Scientist: The target is a PadR family transcriptional regulator from Saccharothrix saharensis, with this sequence: MTPHTRVVLAAVLANHARGEETYGSAVSTERGMYPATVIPILHRIEVLGWLTSRVESDDEWPGDRPRRRYYRPVPGYDARIRDALAEADRRRPLPTLAPLPAKRRTNPG

The starting binder is a nanobody, numbered sequentially rather than by an antibody scheme: QVQLQESGGGLVQAGGSLRLSCAASGSISSFANLTWYRQAPGKQREWVATMIRSGDTSYASSVEGRFTLSRDNAKNTVYLQMNSLKPEDTAVYYCNLGSPGREYWGQGTQVTVSS

Modelled complex:
Amino acid sequence: MTPHTRVVLAAVLANHARGEETYGSAVSTERGMYPATVIPILHRIEVLGWLTSRVESDDEWPGDRPRRRYYRPVPGYDARIRDALAEADRRRPLPTLAPLPAKRRTNPG
Amino acid sequence: QVQLQESGGGLVQAGGSLRLSCAASGSISSFANLTWYRQAPGKQREWVATMIRSGDTSYASSVEGRFTLSRDNAKNTVYLQMNSLKPEDTAVYYCNLGSPGREYWGQGTQVTVSS
Repeated sequence: MTPHTRVVLAAVLANHARGEETYGSAVSTERGMYPATVIPILHRIEVLGWLTSRVESDDEWPGDRPRRRYYRPVPGYDARIRDALAEADRRRPLPTLAPLPAKRRTNPG
Repeated sequence: QVQLQESGGGLVQAGGSLRLSCAASGSISSFANLTWYRQAPGKQREWVATMIRSGDTSYASSVEGRFTLSRDNAKNTVYLQMNSLKPEDTAVYYCNLGSPGREYWGQGTQVTVSS
């Protein structure tokens, strides 16, 4: 599991623990990653069946920006993702896996 | 379009076993996840078990060790083997197949476990 993949999954789990879904530009802003890195990671994890996604509905979409794709863990897989991250961290700790700061939830689009 | 049909439900005494089947009208190997849910009268739908594309499985704590999820790609069928059944397992069981942008539900099969 690559460091970038670990960062993206950690962001998804943090949001999920708060009852929130995750979209690519939020991860980009919060974790300082290019969208060109984040979006393919989210897609690959969804293809594996770890995440599922939905496109923002007409009722949610304000119309003044592109529609978001919201990701969440597949039901019952949040625990498995958490275990995979813990195992990866035990083998090769990242220097910092800080909690997501609330002030970094911007929607750059 | 994929259609799902659950079967194998019925009445069984506590401690008994049932095997639920979910037959798909098309290939199941293309789906990212295969999931069973259940819903008892007057309760919210509850997640039971999930299999992802690799064949890895996850179970709700209430059924772990008693239920086993499997699939047969050649028959386009998902199975839920339910052992050591308890009255609290009584519910309608629903099969769900999911991928990016698509999700299909069966109509459900009733499981009733008598004490």

Colleague: All structures and binding outcomes here are computed predictions, not assay measurements.

Scientist: The first trial changes the binder's Asn33 to Gly and Ile52 to Val. Does it gain or lose affinity?

Colleague: It is predicted to lose affinity. Asn33 in CDR1 rests against target Val74, and Ile52 in CDR2 against target Gly49 and Tyr77. The variant has no reliable pose, perhaps because smaller side chains leave gaps.

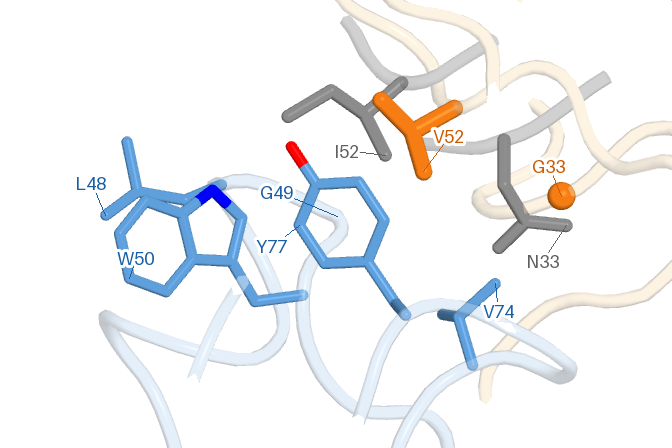
Asn33 to Gly and Ile52 to Val near target Gly49, Val74 and Tyr77, with old side chains gray, new ones orange and target residues blue. In every panel, a dashed line is a polar contact in that particular model; the text follows the consensus of the predictions, so the two can differ.

Scientist: What does Ser58 to Asp mean for target engagement?

Colleague: Weaker predicted engagement. Ser58 in CDR2 hydrogen-bonds to the backbone of target Gly76. Aspartate lacks that hydroxyl donor, which may explain why no convincing complex emerges.

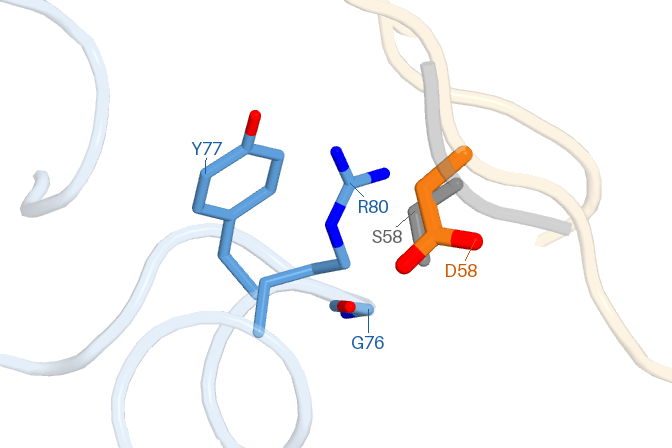
Ser58 to Asp beside target Gly76, Tyr77 and Arg80.

Scientist: Evaluate Ala32 to Phe with Asp56 to Asn.

Colleague: Computed affinity decreases, and the pose is uncertain. Ala32 in CDR1 only grazes target Glu46 through Gly49, while Asp56 in CDR2 hydrogen-bonds to target Tyr77 and forms a salt bridge with Arg80. Either added bulk or lost charge could be responsible.

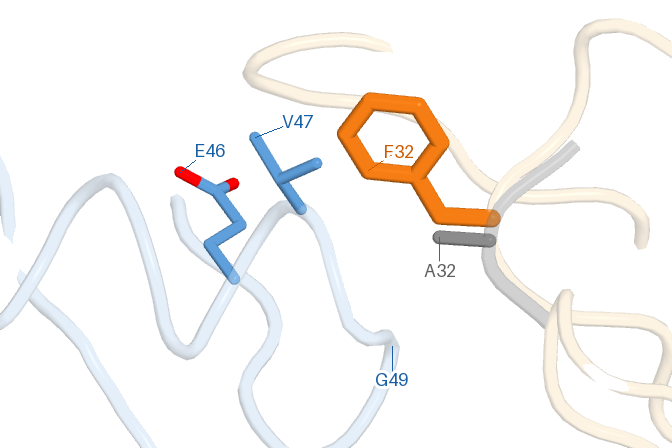
Ala32 to Phe near target Glu46, Val47 and Gly49.

Scientist: Do Asn33 to Arg, Thr50 to Val and Ile52 to Tyr together gain or lose affinity?

Colleague: They lose predicted affinity, with no dependable placement. Thr50 in CDR2 touches target Val74 and hydrogen-bonds to the Pro75 backbone. Valine has a similar shape but no hydroxyl, though the larger residues at 33 and 52 might also matter.

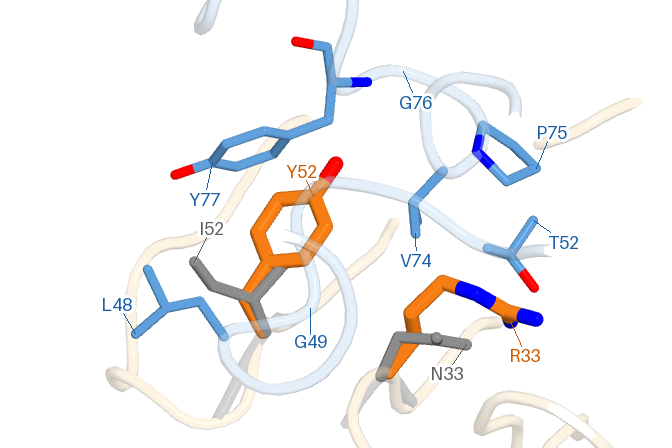
Asn33 to Arg and Ile52 to Tyr, overlaid on the earlier pose near target Gly49, Val74 and Tyr77.

Scientist: Predict the consequence of Ile52 to Phe.

Colleague: Much stronger modelled engagement, making this the running best. Isoleucine meets target Gly49 and Tyr77, whereas phenylalanine lies against Val74, Gly76, Tyr77 and Arg80. Binder Thr35 also gains contact with target Pro75. The broad ring plausibly buries more of this surface.

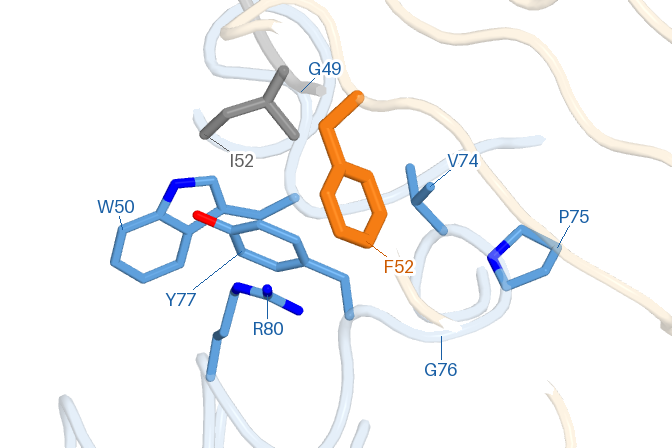
Ile52 to Phe among target Gly49, Val74, Gly76, Tyr77 and Arg80.

Scientist: On that design, how does Ser58 to Pro affect affinity?

Colleague: Predicted affinity falls sharply, and the pose is unresolved. Ser58 both touches and hydrogen-bonds to target Gly76. Proline cannot donate that bond and restricts the backbone, which this design may not accommodate.

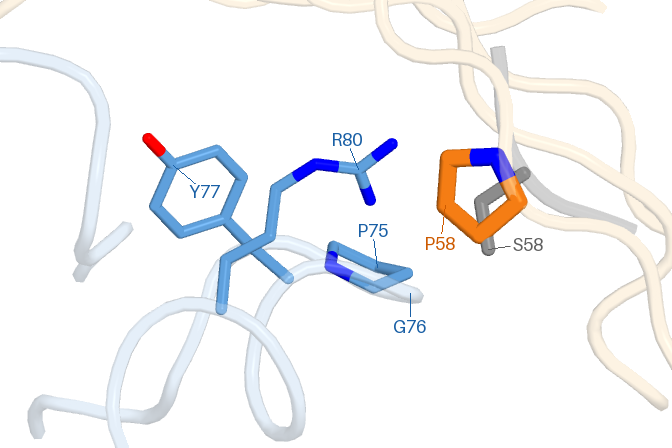
Ser58 to Pro, overlaid on the earlier pose near target Gly76, Tyr77 and Arg80.

Scientist: Is Ser58 to Asn a gain or a loss?

Colleague: A large predicted loss, without a credible complex. Asparagine can donate hydrogen bonds, but its longer side chain may not fit serine's place against target Gly76.

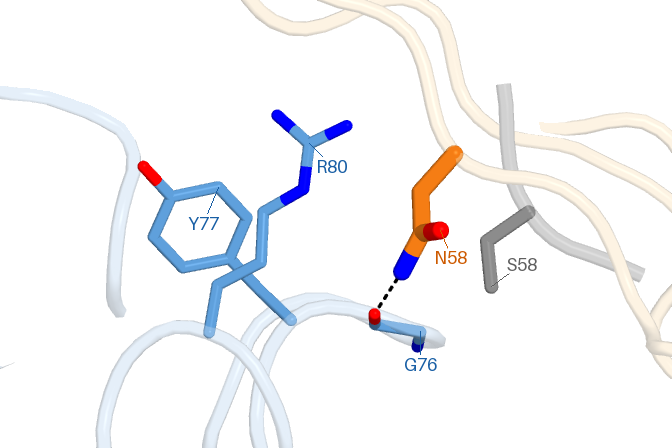
Ser58 to Asn near target Gly76, Tyr77 and Arg80.

Scientist: What follows from Asp56 to Tyr together with Ser58 to Asn?

Colleague: Probably far weaker engagement, again with no trustworthy pose. Tyrosine removes the charge paired with target Arg80, but Asn58 already fares badly alone, so the tyrosine's share is unclear.

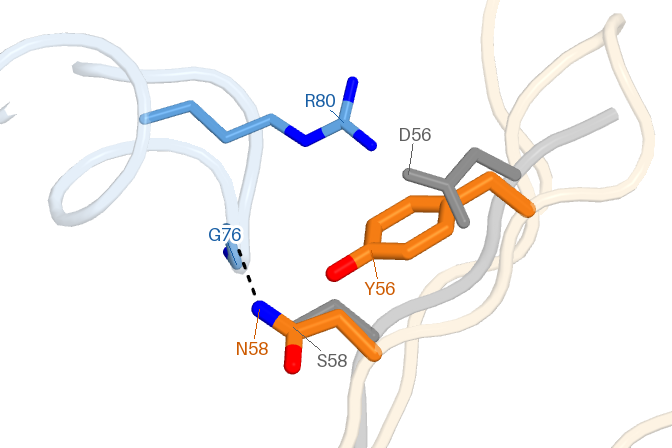
Asp56 to Tyr and Ser58 to Asn near target Gly76 and Arg80.

Scientist: Evaluate Asn33 to Asp with Ser58 to Gly.

Colleague: Computed affinity drops steeply, and placement is uncertain. Aspartate would bring charge beside the nonpolar target Val74, and glycine removes the hydroxyl that bonds to Gly76. Either could hurt.

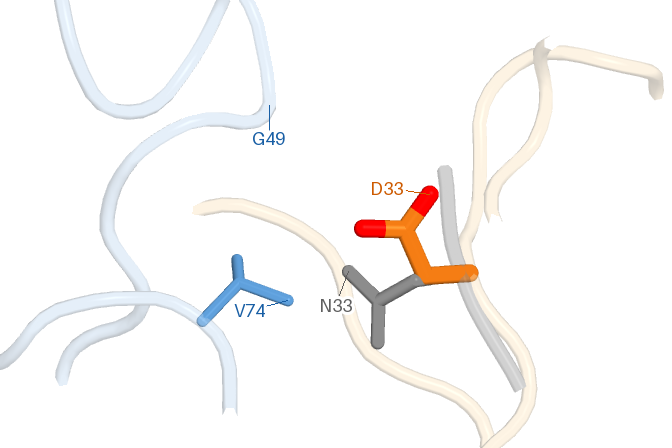
Asn33 to Asp, overlaid on the earlier pose near target Gly49 and Val74.

Scientist: Next come Asn33 to Phe, Phe52 to Ile and Ser58 to Pro. Gain or loss?

Colleague: A large predicted gain, and all are carried into the running best. Phe33 extends the contact with target Val74 to Thr52. Ile52 returns to target Gly49 and Tyr77, and Pro58 trades the Gly76 hydrogen bond for packing against Tyr77 and Arg80.

Binder Thr35 leaves target Pro75, but hydrogen bonds appear from binder Trp47 to the Pro75 backbone, Asp56 to target Tyr77, and Glu103 to target Thr52. Since Pro58 fares badly alongside Asn33 and Phe52, its value seems to depend on its neighbours. No single mutation can take the credit.

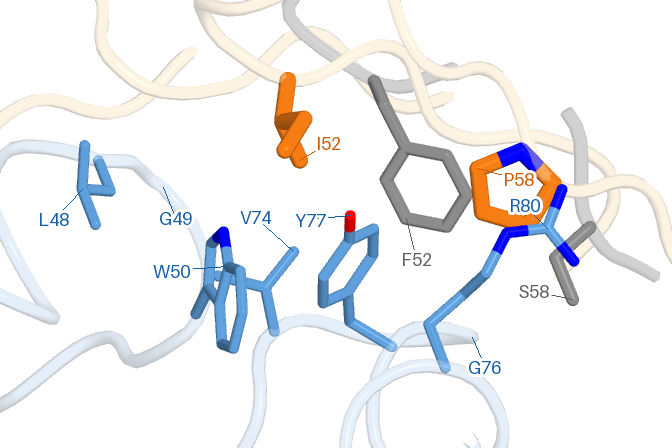
Phe52 to Ile and Ser58 to Pro near target Gly49, Val74, Gly76, Tyr77 and Arg80.

Scientist: Predict engagement after Arg53 to Asn and Pro58 to Thr.

Colleague: Probably about unchanged, so the running best stays. Arg53 in CDR2 hydrogen-bonds to the backbone of target Val47, while asparagine finds no lasting partner. Thr58 lies against target Gly76 and Tyr77 instead of Tyr77 and Arg80.

As the pose shifts, binder Trp47 loses its hydrogen bond and Pro100 leaves target Glu46 and Val47. New contacts, from binder Phe33 to target Pro75 and from binder Thr50 and Asp56 to Tyr77, may compensate.

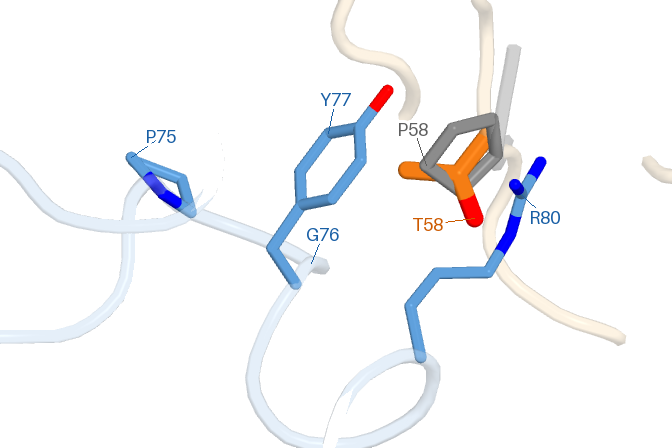
Pro58 to Thr beside target Gly76, Tyr77 and Arg80.

Scientist: What do Ala32 to Glu, Asp56 to Asn and Glu103 to Arg do to affinity?

Colleague: Predicted affinity decreases greatly, with no settled pose. Glu103 in CDR3 hydrogen-bonds to target Thr52 and pairs with Arg72, which arginine could repel. Glu32 might likewise repel target Glu46, and Asn56 cannot keep the Arg80 salt bridge.

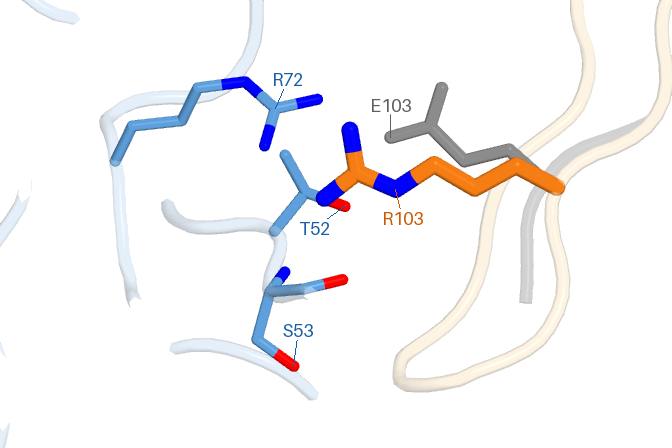
Glu103 to Arg, overlaid on the earlier pose near target Thr52, Ser53 and Arg72.

Scientist: Do Asp56 to Ser, Pro100 to Gln and Gly101 to Thr gain or lose affinity?

Colleague: They lose a great deal in the prediction. Ser56 still hydrogen-bonds to target Tyr77 but gives up Arg80. In CDR3, Gln100 replaces proline's packing on target Glu46 and Val47 with a hydrogen bond to Glu46, while Thr101 loses glycine's backbone bond to that glutamate.

The binder shifts, bringing Phe33 to target Pro75 but breaking the hydrogen bonds of its Trp47, Arg53 and Glu103. The new contacts apparently cannot make up for this.

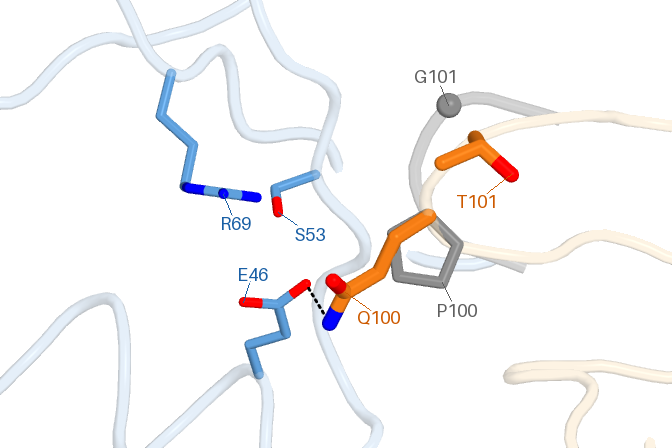
Pro100 to Gln and Gly101 to Thr near target Glu46, Ser53 and Arg69, with the old binder overlaid on the new pose.

Scientist: What is the consequence of Phe33 to Glu, Thr50 to Phe and Gly101 to Asp?

Colleague: Much weaker expected engagement, and no reliable complex. A charge replaces the ring against target Thr52 and Val74, the hydroxyl bonding to Pro75 disappears, and another acid approaches target Glu46. Any of these might contribute.

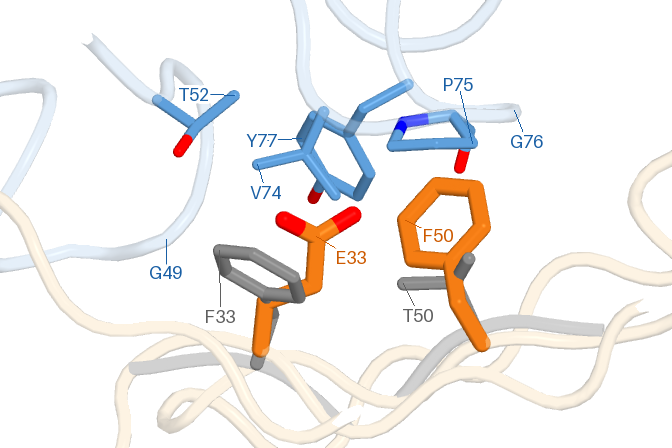
Phe33 to Glu and Thr50 to Phe, overlaid on the earlier pose near target Thr52, Val74 and Pro75.

Scientist: Evaluate Asp56 to Trp.

Colleague: Modelled affinity decreases sharply, leaving the pose in doubt. This mutation isolates position 56, and suggests that a bulky neutral ring cannot replace a compact carboxylate engaging target Tyr77 and Arg80.

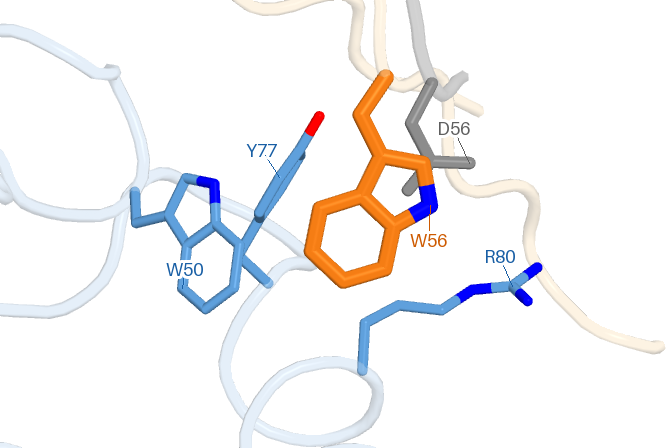
Asp56 to Trp near target Trp50, Tyr77 and Arg80.

Scientist: Does Pro58 to Tyr gain or lose affinity?

Colleague: It loses heavily in the prediction, with no convincing placement. Proline sits against target Tyr77 and Arg80, and tyrosine may be too large for that space.

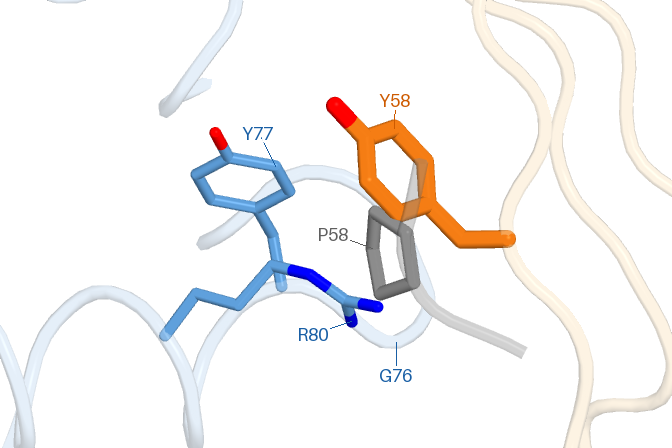
Pro58 to Tyr beside target Gly76, Tyr77 and Arg80.

Scientist: Predict the result of Phe33 to Met, Asp56 to Asn and Pro100 to Asp.

Colleague: Probably far weaker engagement, with an uncertain pose. Methionine lacks the flat ring that meets target Thr52 and Val74, Asn56 drops the charge facing Arg80, and Asp100 would put an acid by target Glu46. Their effects cannot be separated.

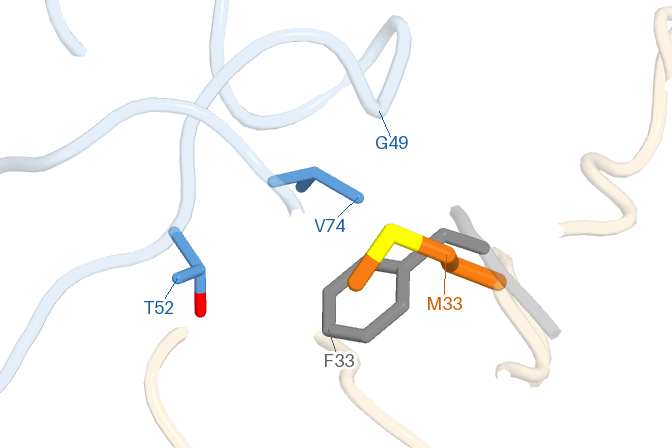
Phe33 to Met, overlaid on the earlier pose near target Gly49, Thr52 and Val74.

Scientist: How do Thr57 to Ser and Glu103 to Leu affect affinity?

Colleague: Predicted affinity increases, and both join the running best. Either residue at 57 in CDR2 only brushes target Arg80. Leu103 gives up glutamate's hydrogen bond to target Thr52 and salt bridge with Arg72, remaining in only faint contact. Binder Phe33 now also reaches target Gly49, but the contacts do not fully explain the gain.

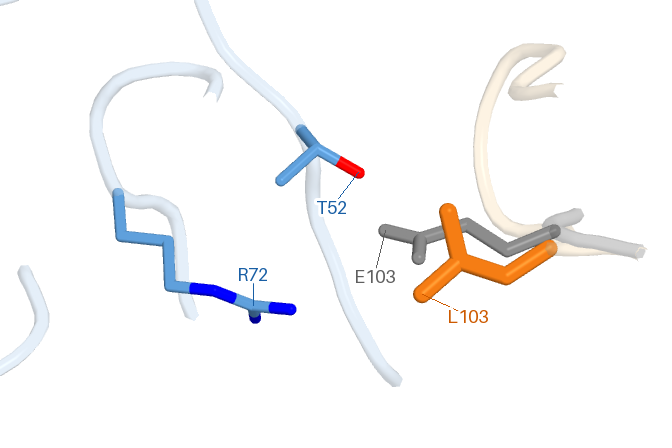
Glu103 to Leu near target Thr52 and Arg72.

Scientist: From there, do Phe33 to Trp, Thr50 to Met and Asp56 to Asn gain or lose affinity?

Colleague: They bring a large predicted loss and no dependable pose. Tryptophan may crowd target Gly49, Thr52 and Val74, while the other mutations remove the hydroxyl bonding to Pro75 and the charge pairing with Arg80.

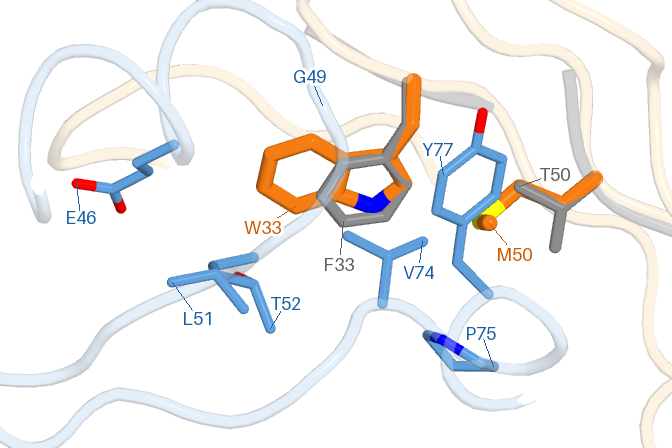
Phe33 to Trp and Thr50 to Met, overlaid on the earlier pose near target Gly49, Thr52, Val74 and Pro75.

Scientist: Which design is best overall?

Colleague: The one carrying Asn33 to Phe, Thr57 to Ser, Ser58 to Pro and Glu103 to Leu. It is predicted to bind far better than the start, with a confidently modelled interface. Its sequence is: QVQLQESGGGLVQAGGSLRLSCAASGSISSFAFLTWYRQAPGKQREWVATMIRSGDSPYASSVEGRFTLSRDNAKNTVYLQMNSLKPEDTAVYYCNLGSPGRLYWGQGTQVTVSS

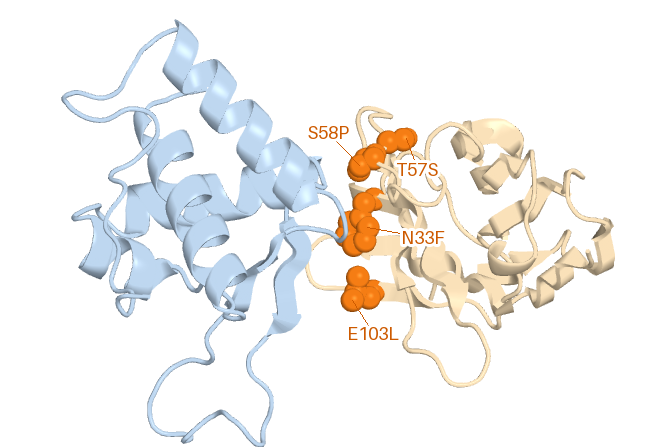
The final complex, with the target pale blue, the binder pale orange and side chains differing from the start as orange spheres.

Scientist: What does this target want from a binder?

Colleague: The predictions favor covering the target's Val74 to Gly76 loop and the nearby helical residues. That means an aromatic Phe33 over target Gly49, Thr52 and Val74, a hydrophobic residue at binder position 52 against target Tyr77, and a compact residue at 58, with proline suiting the Phe33 and Ile52 combination. The binder's framework Tyr37 and Trp47 rest against target Pro75, whose backbone takes hydrogen bonds from binder Trp47 and Thr50. Binder Asp56 supplies an acid for target Tyr77 and Arg80, while binder Arg53, Pro100 and Gly101 meet the helix at Glu46 and Val47.

The predictions argue against large rings at 56 or 58. Every variant replacing Asp56 or Thr50, or placing a charge at 33, fares worse, though nearly always alongside other mutations. The salt bridge to target Arg72, by contrast, appears dispensable.